Biochemist: The target is a MORN repeat variant from Streptomyces: MDQRIDIDDPNVTMDDGEHLYYQGIPFTGEAVEYQRGALVSLITYKEGVEDGPVREWYTDGTLRSDGVMRDGFPAGEFQRWHPNGRLAARTIMSDNGLRQLAQFEWDEQGSLTKEWHAERD

The starting nanobody, numbered sequentially like the target, is: EVQLVESGGGLVQPGGSLTLSCAASGFTFSGSGMAWYRQAPGKKRELVAGIEWRSMAKYMDSVKGRFTISRDNAKNSVYLQMNSLRAEDTAVYYCAASDELHEAQADYWGQGTLVTVSS

Structural biologist: Every structure and binding outcome here comes from computation, not experiment.

Biochemist: Do S55->T, M56->Q and K58->T together, in the binder's CDR2, leave binding unchanged?

Structural biologist: No, predicted binding falls sharply. Originally, S55 grazes the target, M56 rests against target M14, E18, H19 and L20, and K58 forms a salt bridge with target E50. This design has no reliable pose, and it cannot separate the three effects.

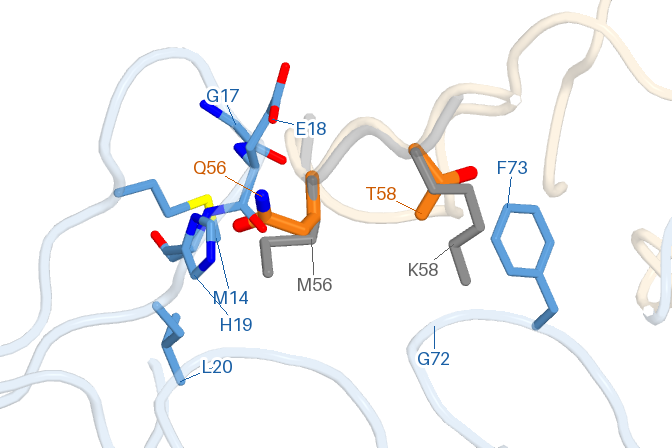
M56->Q and K58->T overlaid on the earlier pose near target M14, E18 and F73, with old side chains gray, new ones orange and target residues blue. These views use one predicted model apiece and draw its polar contacts as dashes; the text follows the consensus of the predictions, so the two can differ.

Biochemist: Would Y59->L, also in CDR2, make the binder better?

Structural biologist: Probably not; it is predicted to be far worse. Y59 lies against target E18, and with leucine no dependable complex emerges. The broad aromatic ring may matter.

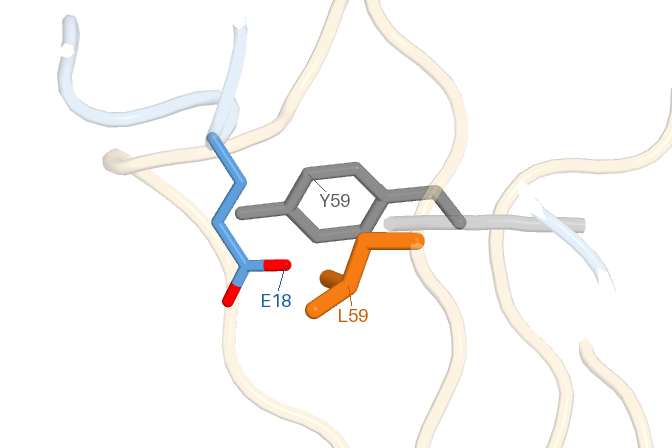
Y59->L beside target E18.

Biochemist: Is K58->S favorable for binding?

Structural biologist: No, it is modelled as very unfavorable. Besides pairing with target E50, lysine lies along target G72 and F73 and hydrogen-bonds to that glycine's backbone. Serine, which leaves the pose uncertain, presumably lacks the necessary charge and reach.

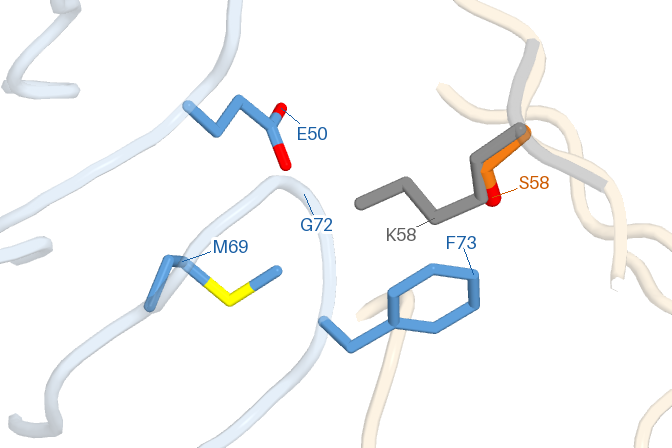
K58->S overlaid on the earlier pose near target E50, G72 and F73.

Biochemist: What's the verdict on S55->L with D99->Q and D107->Y?

Structural biologist: Unfavorable: much weaker predicted binding, with no trustworthy pose. Both CDR3 aspartates form salt bridges with target R80. Removing their charges could explain the drop, though no substitution is isolated.

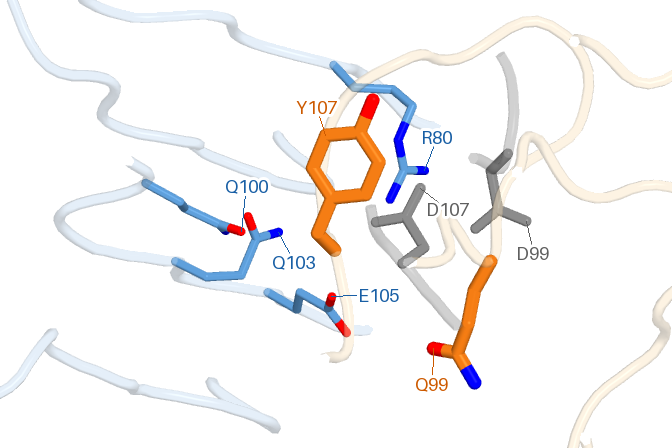
D99->Q and D107->Y near target R80, Q103 and E105.

Biochemist: Should S55->N be avoided?

Structural biologist: Not necessarily; it is predicted to be neutral. Serine only skims target M14 and G17, and asparagine skims just the glycine, so little seems at stake. Serine stays.

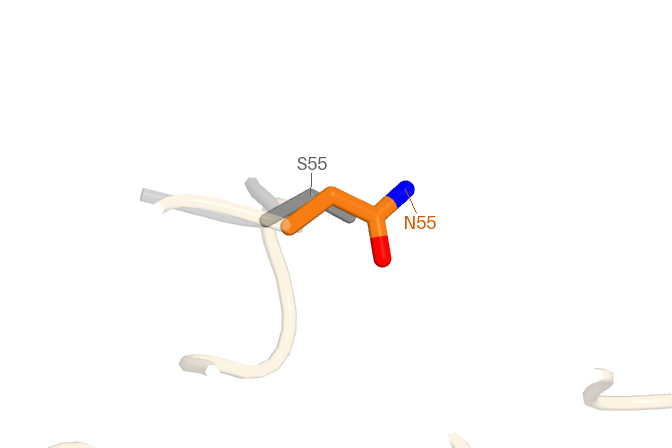
S55->N, with no target residue close enough to draw.

Biochemist: Should Q105->G, in CDR3, bind worse than the best design so far?

Structural biologist: Yes, it is expected to bind far worse. Glutamine touches and hydrogen-bonds to target T91. Glycine removes that side chain and may loosen the loop, and no convincing pose remains.

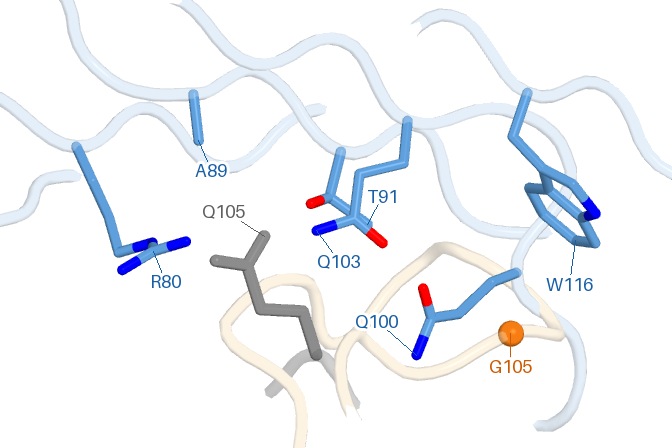
Q105->G overlaid on the earlier pose near target R80, A89 and T91.

Biochemist: Does M56->Q alone leave binding unchanged?

Structural biologist: No, computed binding drops steeply, and the placement becomes unreliable. Glutamine is about as long as methionine but polar, so it probably suits the patch around target M14 and L20 poorly.

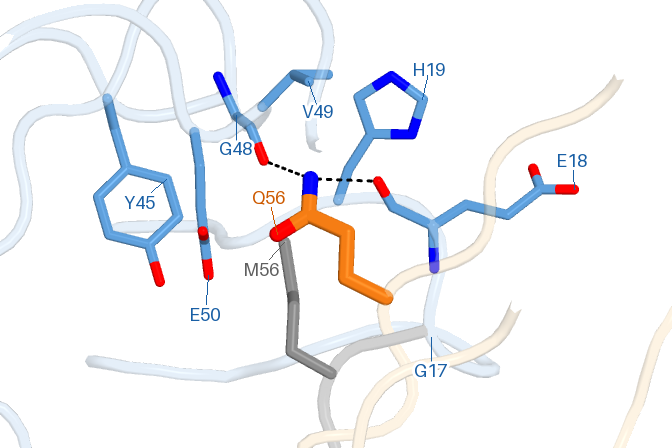
M56->Q near target G17, E18 and H19.

Biochemist: Would K58->E make the binder better?

Structural biologist: Probably not; it looks far worse in the predictions, with no settled pose. Reversing the charge would plausibly turn attraction to target E50 into repulsion.

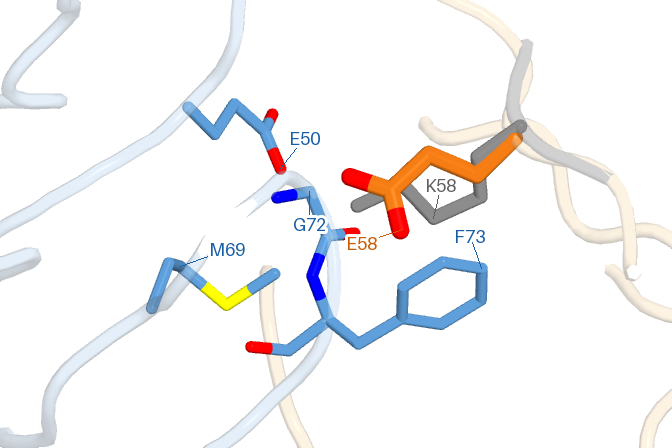
K58->E overlaid on the earlier pose near target E50 and F73.

Biochemist: Is K58->Y a favorable change?

Structural biologist: No, predicted binding is much weaker and the pose uncertain. Tyrosine offers packing surface but no charge. Since serine and glutamate also fail, the position seems to need a long, positive side chain.

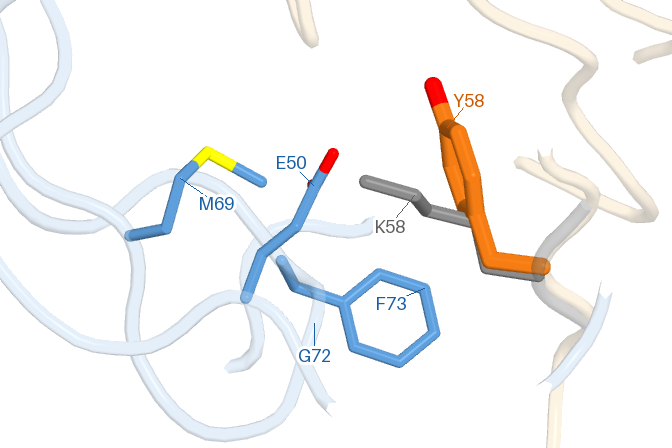
K58->Y overlaid on the earlier pose near target E50, M69 and F73.

Biochemist: What's the verdict on W53->Y in CDR2?

Structural biologist: Unfavorable: far weaker computed binding, without a credible pose. Tryptophan only brushes target E33 here, so the contacts don't explain such a large loss.

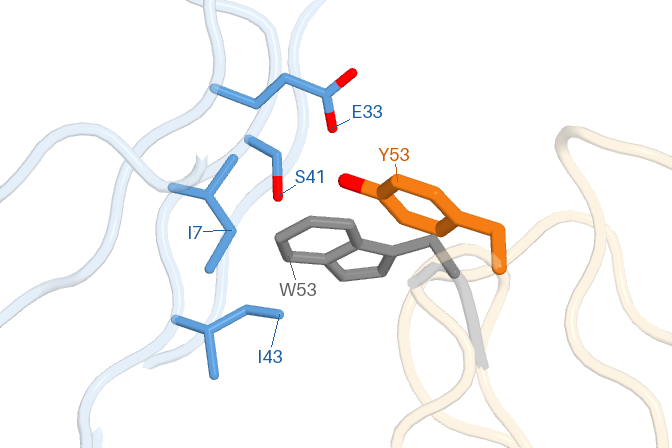
W53->Y overlaid on the earlier pose near target I7, E33 and I43.

Biochemist: Should E52->Y be avoided?

Structural biologist: No, it boosts predicted binding. This CDR2 glutamate sits near target E50, another negative charge. Tyrosine makes no lasting contact itself, so relief of repulsion is the likely benefit, and binder W53 also gains a hydrogen bond to target E33. This becomes the best design so far.

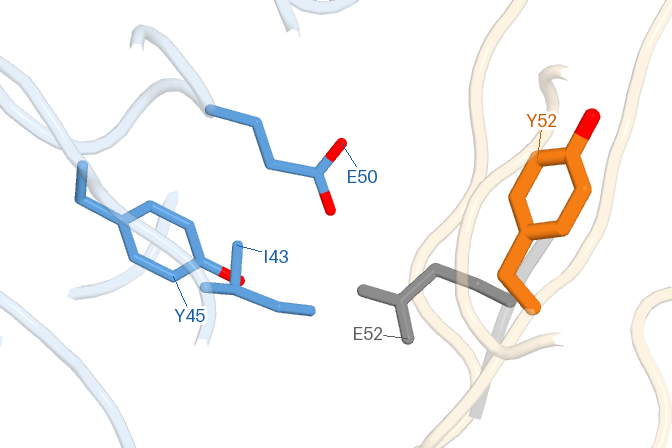
E52->Y near target I43, Y45 and E50.

Biochemist: Should adding E103->W, in CDR3, make that design bind worse?

Structural biologist: No, it is expected to bind better. Another glutamate near target E50 goes, while tryptophan retains contact with target P74. Binder Y52 now meets target I43 and hydrogen-bonds to target E50. Less repulsion and these contacts apparently outweigh losses elsewhere, including the salt bridge from binder D99 to target R80. W103 is carried forward with Y52.

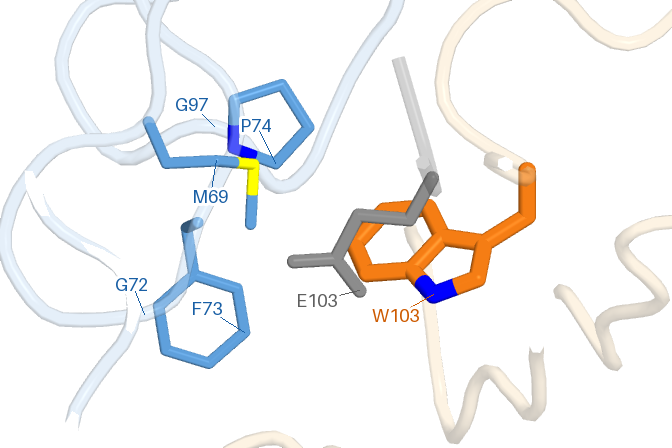
E103->W near target M69, F73 and P74.

Biochemist: Do Y52->V, W53->Y and H102->Y together leave binding unchanged?

Structural biologist: No, modelled binding goes down. V52 loses hold of target I43 and E50. Y53 keeps the hydrogen bond to target E33 but covers less than tryptophan, which by now packs broadly. In CDR3, Y102 trades target P74 for I43. Reduced CDR2 packing may contribute, but the effects are entangled.

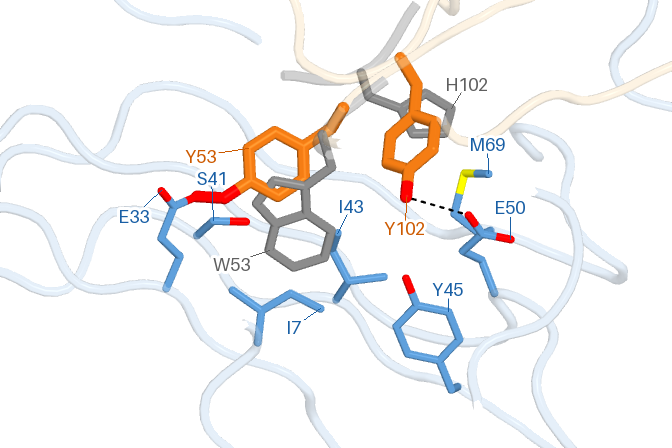
W53->Y and H102->Y near target E33, I43 and M69.

Biochemist: Would Y59->A improve the binder?

Structural biologist: Probably not; the prediction is far worse. Alanine has a backbone hydrogen bond to target E18 but loses the ring's packing there, and binder W53 loses contact with target I7, A31 and I43. As leucine also fails, tyrosine may help position CDR2.

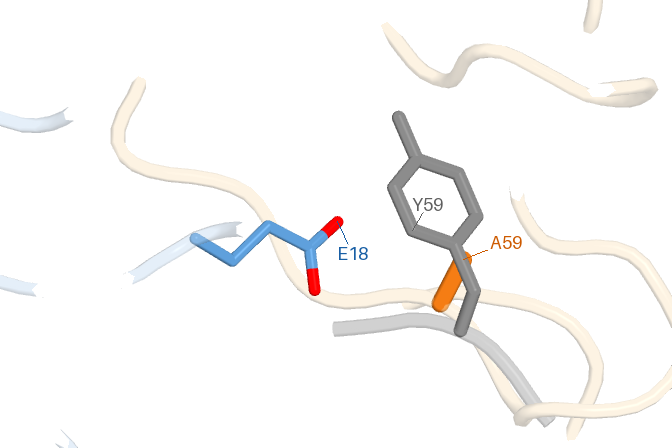
Y59->A beside target E18.

Biochemist: Is combining G31->D, W53->H and S55->G favorable?

Structural biologist: Yes, predicted binding is far stronger. D31, in CDR1, just grazes target Q35, H53 keeps the hydrogen bond to target E33 without tryptophan's packing, and G55 has no persistent contact. Binder Y52 switches its hydrogen bonding from target E50 to E33 and S41, while binder M56 exchanges target L20 for I7. Smaller side chains may let CDR2 settle differently, but no single substitution earns the credit. All three are kept.

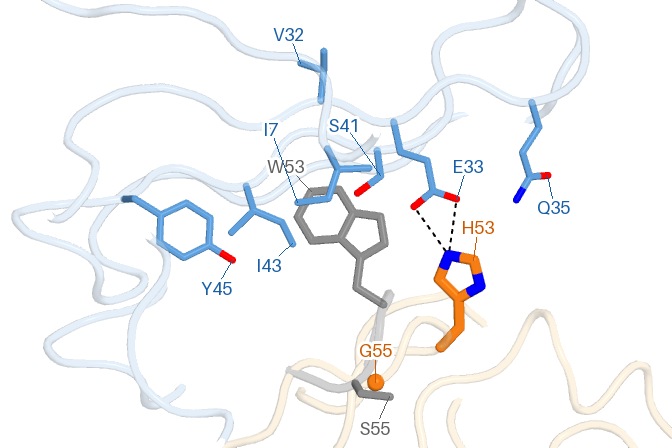
W53->H and S55->G near target I7, E33 and S41.

Biochemist: What's the verdict on M56->R, Q105->T and D107->S together?

Structural biologist: Indifferent: no real change in computed binding. R56 still rests on target I7 and M14, perhaps through its long aliphatic stem. T105 still meets target F78 and T91, without the hydrogen bond. S107 gives up target R80 and Q103 for a backbone hydrogen bond to target K114, while binder D99 regains its salt bridge to target R80, possibly compensating. None is carried forward.

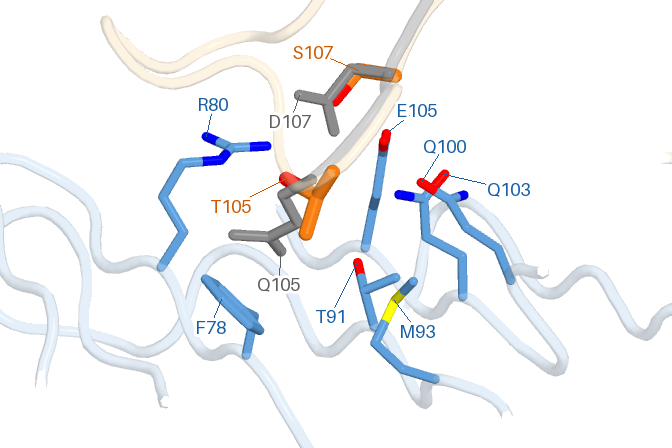
Q105->T and D107->S near target F78, R80 and T91.

Biochemist: Should H102->Y alone be avoided?

Structural biologist: Yes, predicted binding drops. Tyrosine preserves histidine's hydrogen bonds to target E50 and E56 but no longer packs against the former. Elsewhere, binder A57 loses its backbone bond to target G17, and binder D99 its salt bridge to target R64. Other contacts form, so the cause is unclear, though the larger ring may shift the fit.

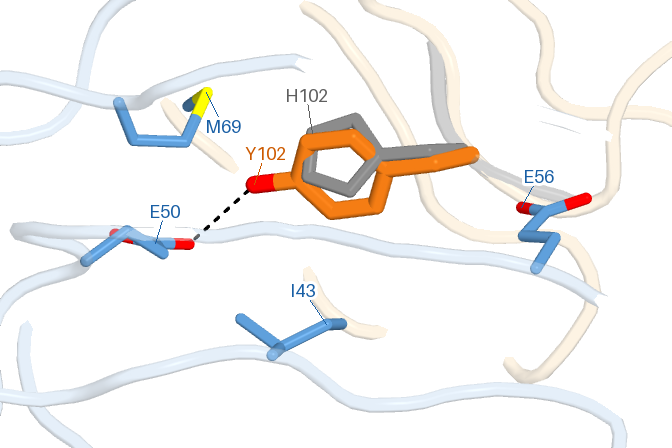
H102->Y near target I43, E50, E56 and M69.

Biochemist: Which design ranks best overall?

Structural biologist: The one with G31->D, E52->Y, W53->H, S55->G and E103->W. Its interface is confidently modelled, and it is predicted to bind far better than the start: EVQLVESGGGLVQPGGSLTLSCAASGFTFSDSGMAWYRQAPGKKRELVAGIYHRGMAKYMDSVKGRFTISRDNAKNSVYLQMNSLRAEDTAVYYCAASDELHWAQADYWGQGTLVTVSS

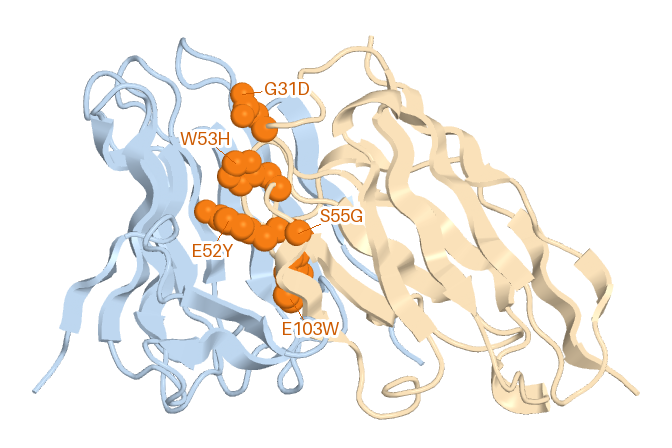
The final complex, with the target pale blue, the binder pale orange and side chains that differ from the start as orange spheres.

Biochemist: What does this target want from a binder?

Structural biologist: In CDR2, the predictions favor Y52 and H53 hydrogen-bonding to target E33, in combination with D31 and G55. They favor a side chain with a long nonpolar stretch at 56 against target I7 and M14, tyrosine at 59 against target E18, and lysine at 58, lying along target G72 and F73 and pairing with target E18 or E50.

In CDR3, they favor histidine at 102, tryptophan at 103 against target M69 and P74, a side chain at 105 that reaches target T91, and acidic partners for target R64 and R80. Framework residues K44, E46, L47 and M60 add contacts around target L98 and R99, though no substitution tests them.

They argue against acidic residues at binder positions 52, 58 and 103, near target E50, and against glutamine at 56, removing the ring at 59, tyrosine at 102 or glycine at 105.